Variants of a minibinder against the ribonuclease P protein component

The target is the ribonuclease P protein component from the Patescibacteria group.

Target sequence: MLKKINRLTKKKEFENVHKKGRPSFDKIMGVKTVGNELKLNRFGIIVSIKISKQAVIRNKVKRRLREAVRLEIDDLKPGNDIIIITLPLIKSCELKDISDSLKKHFYRLYLYKTKR

Starting binder sequence: HFSAERRLFAELSARYERVGDYVPAESFSLAYMILEAVAVGLREGLGSPAVTREILKEVRDIVDAGERQRAIEEANQ

Structure prediction before any mutation:
């Protein structure tokens, strides 16, 4: 579970990512990121209602996506605001598919720490 | 062969720009990034018209809500 300090909540924060951020898309999700002036990363995780009319399915996808982020957060460079949205095909994906997609986006967006 | 979807995309993009201040932050980001995803898909010929229409309907719902909120706020001024 992501801590409150690692969550985007304010409209101005989302707008800043929108205006200045760099996007990455595949068939199951979109990720957009921009640098912030903080020493931590903040995430906005948005699950589309179009994934399913059933709240239990949407909540399952949201939980899986939050867990995938939690597993990667310590490997990421600090100081980024990151928005993640779902696209409808994600409902058919297992945690591994979601994690693999997320990792590819984080790599393409240069978010990983450099290995030594 | 995405002509209806391109027209819907253009309409919703224009309406979205006018109501963004009246939309909650998560809805604002969702609509924005869906529009970005559709723009990429239309440019590159990716996806299907049916999927494109489906995800644009969510943008429409968000824009409709923003227009309702703007009307309420303007009536209260």
């Amino acid at each position: 579970m992501l801590k409150k300090i690692n969550r985007l909540t304010k409209k101005k924060e989302f707008e800043n990512v929108h205006k200045k951020g760099r996007p990455s898309f595949d068939k199951i999700m979109g990720v957009k990121t921009v640098g912030n002036e903080l020493k931590l990363n903040r995430f906005g995780i948005i699950v589309s209602i179009k994934i399913s009319k059933q709240a239990v399915i949407r909540n399952k996808v949201k939980r899986r996506l939050r867990e995938a982020v939690r597993l990667e957060i310590d490997d990421l460079k600090p100081g980024n605001d990151i928005i993640i949205i779902t696209l409808p095909l994600i409902k058919s994906c297992e945690l591994k598919d979601i994690s693999d997609s997320l990792k590819k986006h984080f790599y393409r967006l240069y978010l990983y720490k450099t290995k030594r | 062969h995405f002509s209806a979807e391109r027209r819907l995309f253009a309409e919703l993009s224009a309406r979205y720009e006018r109501v963004g201040d009246y939309v909650p932050a998560e809805s604002f980001s969702l609509a924005y990034m869906i529009l970005e995803a559709v723009a990429v898909g239309l440019r590159e010929g990716l996806g299907s018209p049916a999927v494109t229409r489906e995800i644009l309907k969510e943008v429409r719902d968000i824009v409709d809500a923003g227009e309702r909120q703007r009307a309420i706020e303007e009536a209260n001024q």

All structures and outcomes here are computed by a structure prediction model, and none has been tested experimentally.

The first candidate makes the change E58M in the starting design, which serves as the initial baseline. E58, on the binder's third helix, hydrogen bonds to target S48 and the backbone of I49, and lies against S48 and K50. Predicted affinity falls. The model cannot place this binder reliably, but methionine plausibly suffers from lacking a charged tip that reaches these polar partners.

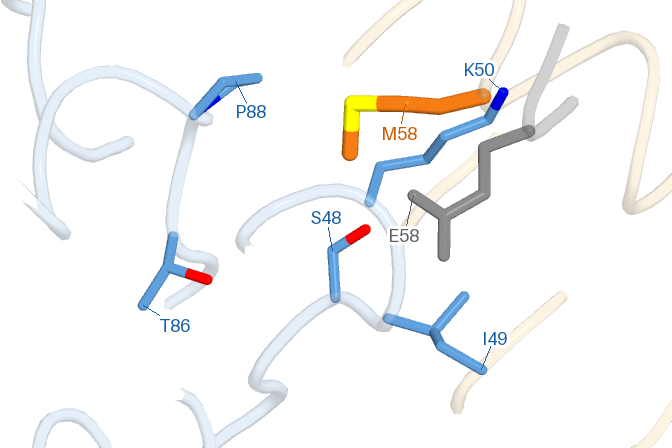
E58M beside target S48, I49, K50, T86 and P88, with the old side chain in gray, the new one in orange and target residues in blue. These views use one predicted model apiece and draw its polar contacts as dashes; the text goes by what most predictions agree on, which may be fewer bonds.

E58D alters the same glutamate, with its links to target S48, I49 and K50. This candidate scores below the baseline. Its binding geometry is uncertain; aspartate keeps the charge but is one carbon shorter, which suggests that reach matters.

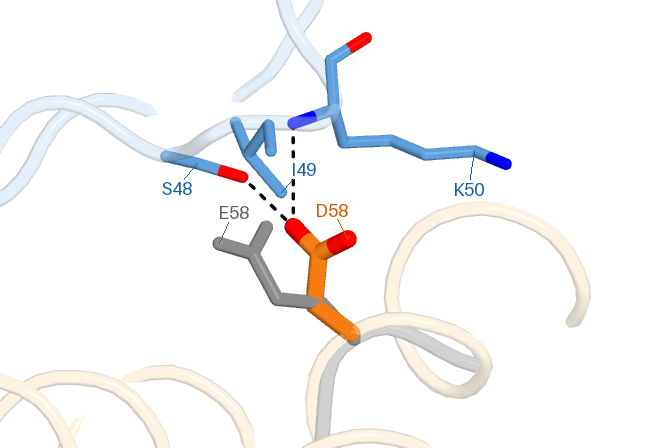
E58D with target S48, I49 and K50.

E58T puts threonine in place of the glutamate facing target S48 and K50. The binder is predicted to bind more weakly. No dependable arrangement of the complex emerges, though threonine offers neither the length nor the charge of glutamate. E58 stays.

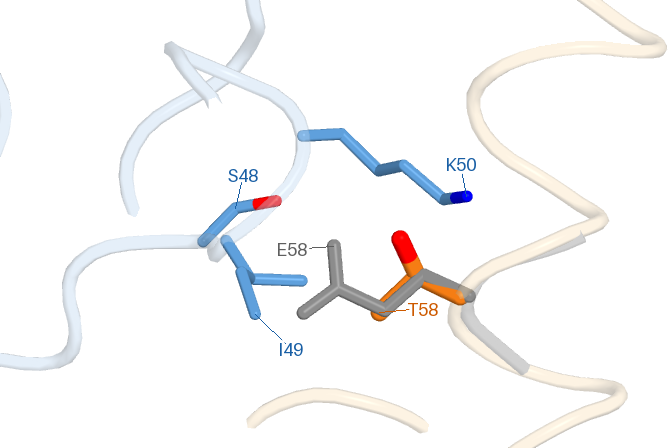
E58T laid onto the earlier design's pose, near target S48, I49 and K50.

Y22D changes a tyrosine on the binder's first helix that has no consistent contact with the target. By the model, this candidate is less likely to bind. Its placement is unresolved, and contacts do not explain the result. The ring may support the binder's own fold.

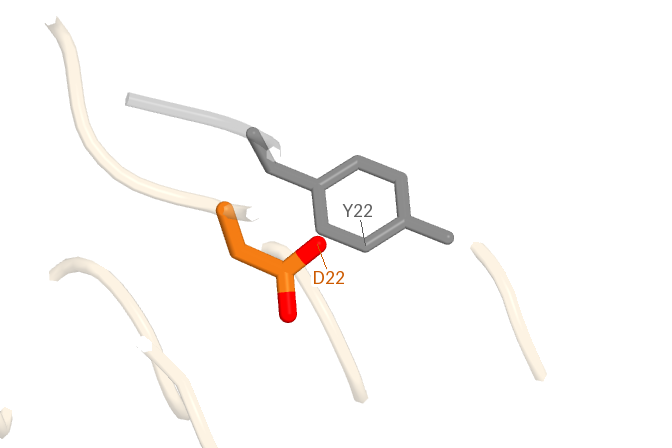
Y22D, with no target residue close enough to be drawn.

A25Q replaces an alanine on the binder's second helix that rests against target K11. Predicted affinity is lower, so the starting design remains the baseline. The model settles on no clear pose, and one possibility is that glutamine is too large for this close approach.

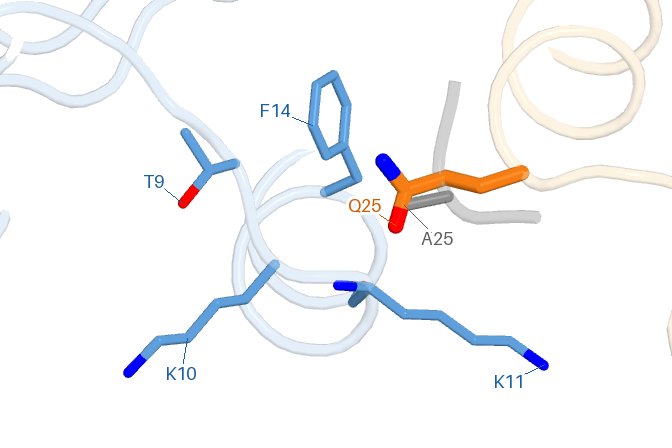
A25Q with target T9, K10, K11 and F14.

I34L exchanges one isomer for another on the second helix, where I34 only grazes target I85. Predicted affinity rises sharply, and this candidate becomes the baseline. L34 now sits against target I85, and binder E54 meets target P88, while binder E26 and F28 lose their respective contacts with target I46 and H18. Leucine branches farther from the backbone, which probably fits this nonpolar surface better and also suits a helix.

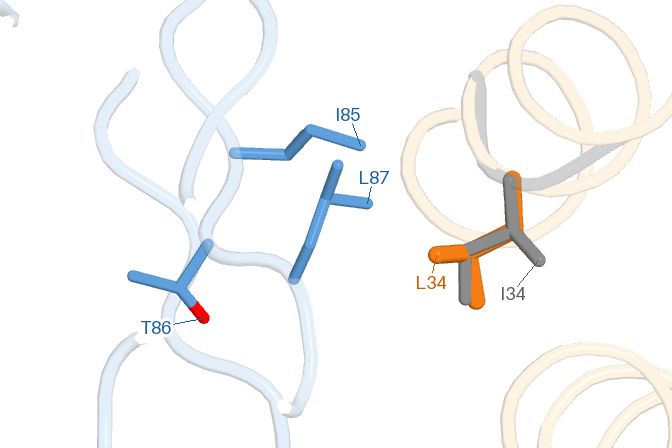
I34L with target I85, T86 and L87.

E36Y, made on the I34L baseline, replaces a second-helix glutamate that touches target P23 and F25 and forms a salt bridge with K32. The candidate is predicted to bind much more weakly. Tyrosine retains the P23 and F25 contacts but loses the salt bridge, and binder M33 parts from target G30. A new hydrogen bond from binder Y32 to target K32 apparently cannot make up for the missing charge pair.

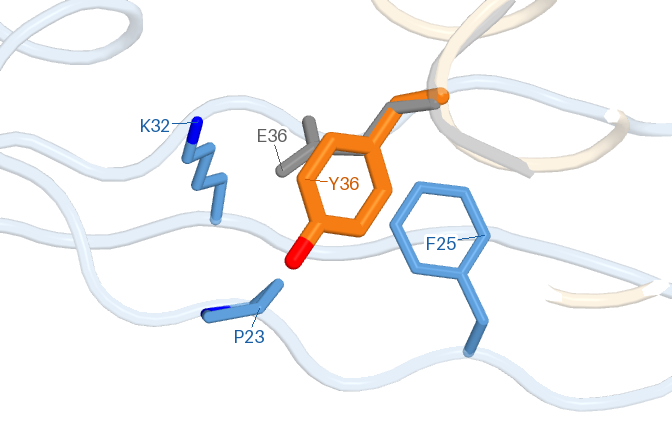
E36Y with target P23, F25 and K32.

F28H changes a second-helix phenylalanine that, in this baseline, just brushes target E15. It scores far below the baseline. Histidine makes the same marginal contact, but binder G20 loses its backbone hydrogen bond to target K11, and binder M33 loses contact with target G30 and V31. The smaller, more polar ring may alter how the whole helix is seated.

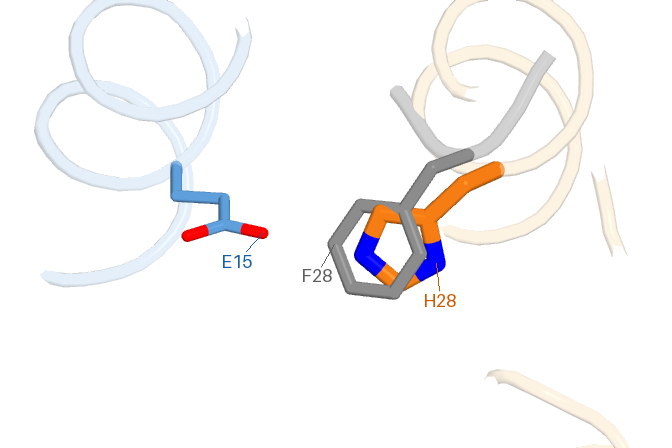
F28H with target E15.

K57R swaps one positive residue for another on the third helix, where K57 has no lasting contact with the target. Predicted affinity is essentially unchanged, and the change is not kept. Arginine only skims target K50, consistent with a position at the margin of the interface.

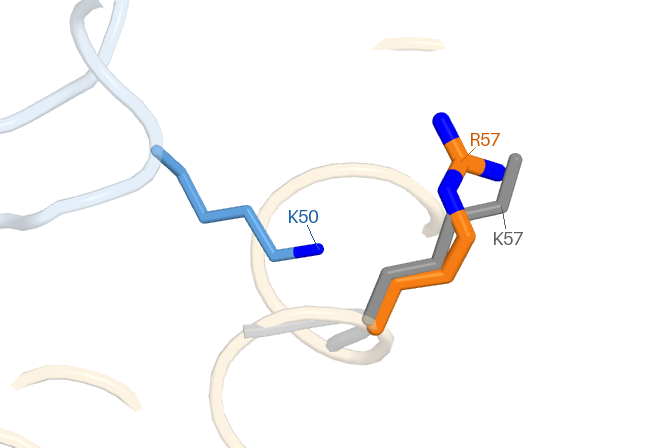
K57R with target K50.

A37E replaces a second-helix alanine that lies against the ring of target F25. The model finds this candidate far less likely to bind. It yields no trustworthy pose, but a longer, charged side chain would probably crowd the ring and be costly to shield from water.

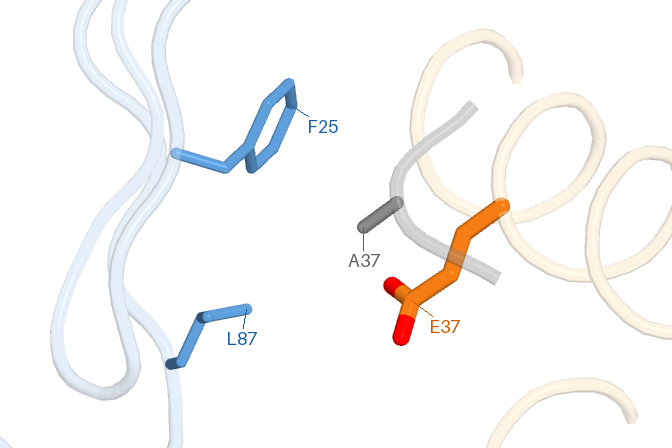
A37E with target F25 and L87.

E58D is next applied to the I34L baseline, in which E58 hydrogen bonds to target S48 and touches K50. Predicted affinity falls steeply. Aspartate keeps both interactions, so the contacts alone do not account for the drop. The shorter side chain may make them with poorer geometry, in line with the earlier changes at this position.

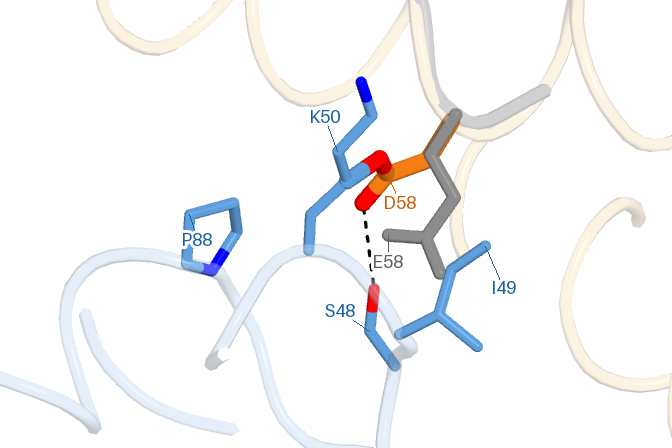
E58D with target S48, I49, K50 and P88.

G47F places an aromatic ring in the loop between the binder's second and third helices, where glycine makes no regular contact with the target. The binder is predicted to bind much more tightly, making I34L/G47F the baseline. F47 lies against target K27 and L87, and its neighbor L46 gains contacts with target F25 and D26. Binder E36 also trades packing against target P23 for packing against K32. The likely benefit is that the loop now buries more nonpolar surface, extending the interface.

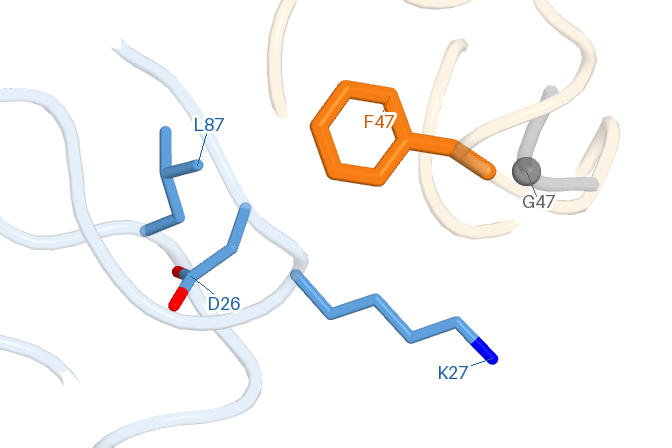
G47F with target D26, K27 and L87.

V40A trims a second-helix valine that contacts target F25. The candidate scores about level with the baseline, which keeps V40. Alanine hardly reaches F25, and binder L46 loses its contacts with target D26 and K27. These contacts therefore seem to contribute little.

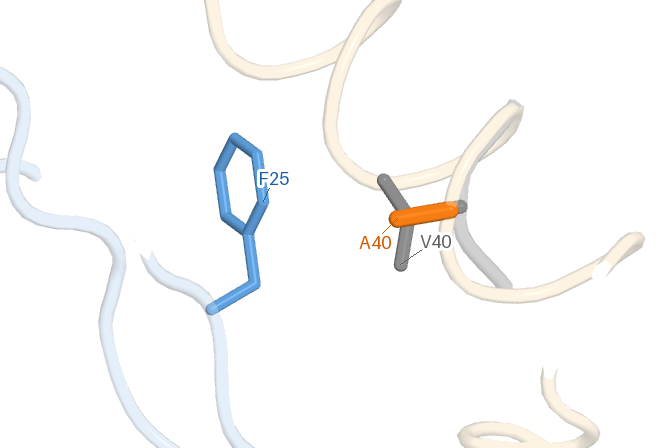
V40A with target F25.

S29L replaces a second-helix serine that nestles against target F14 and H18 and hydrogen bonds to H18. Predicted affinity is much lower. The complex is too uncertain to show new contacts, but leucine removes the hydroxyl and adds bulk in what is probably a tight space.

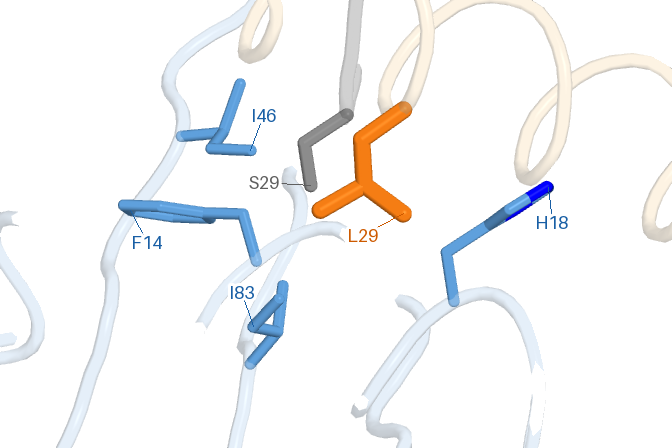
S29L with target F14, H18, I46 and I83.

V23L lengthens a residue in the loop between the binder's first and second helices, where V23 now makes only glancing contact with target K11. Predicted affinity rises, and the change joins I34L/G47F in the baseline. L23 forms a backbone hydrogen bond to target K11, as V23 does in the starting design. Binder A25 gains contact with target F14, and binder F28 with target K11. Because the leucine side chain cannot hydrogen bond, it probably helps indirectly by positioning the loop.

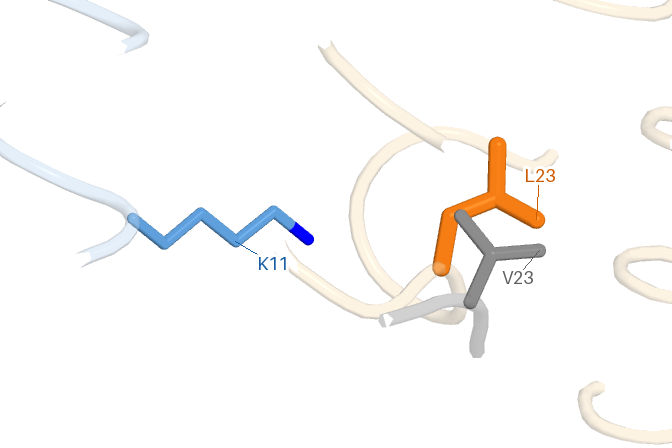
V23L with target K11.

S29Y is made on this new baseline, where the serine still touches target F14 and H18 and hydrogen bonds to H18. By the model, the candidate is much less likely to bind, and S29 is retained. No well-defined pose results. Tyrosine has a hydroxyl yet, like leucine, fares poorly, which suggests that size is the limit here.

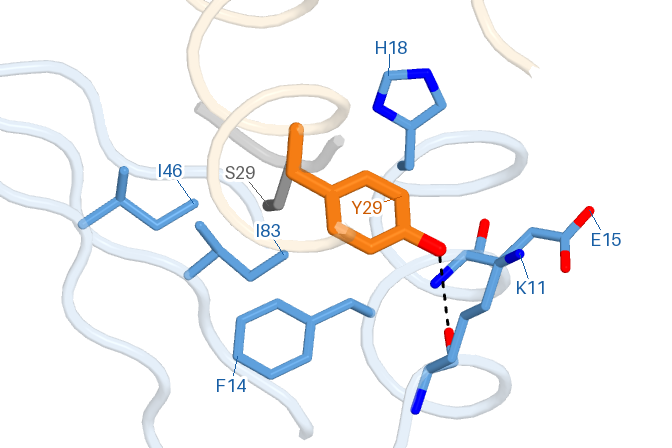
S29Y with target K11, F14, E15, H18, I46 and I83.

The best design overall is V23L/I34L/G47F. It is predicted to bind much more tightly than the starting design, and its interface is modelled with confidence.

Final binder sequence: HFSAERRLFAELSARYERVGDYLPAESFSLAYMLLEAVAVGLREGLFSPAVTREILKEVRDIVDAGERQRAIEEANQ

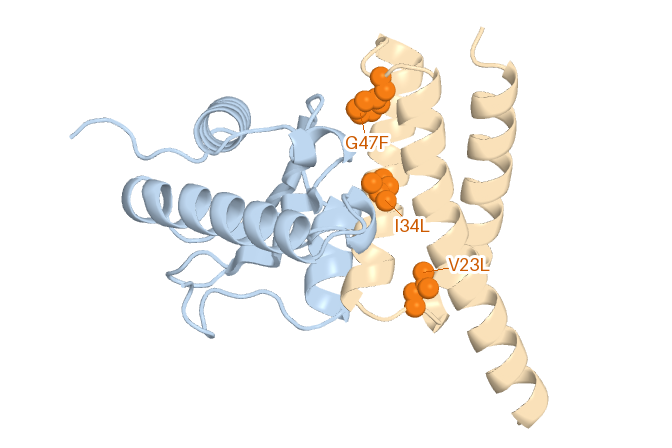
The whole final complex, with the target in pale blue, the binder in pale orange and the side chains changed by V23L/I34L/G47F as orange spheres.

The predictions favor a binder whose second helix lays nonpolar side chains across the target's strands. Binder L30, M33 and L34 gather around target I85, with leucine preferred to isoleucine at position 34, although L30 and M33 themselves are untested. The flanking loops also benefit from larger nonpolar residues: phenylalanine at binder position 47 covers target K27 and L87, and leucine at 23 accompanies backbone hydrogen bonding to target K11. Where the helix runs close to the target, small residues are favored, with binder A25 against target K11 and F14, binder S29 hydrogen bonding to target H18, and binder A37 against target F25.

Around this core, the predictions favor glutamate at binder position 36, paired with target K32, and at 58, reaching target S48 and K50. They argue against shortening E58, removing the charge of either glutamate, or adding bulk at binder positions 25, 29 and 37. They also disfavor the more polar replacements tried at binder Y22 and F28, even where those rings make little direct contact. Binder positions 40 and 57 appear tolerant of the modest changes tried.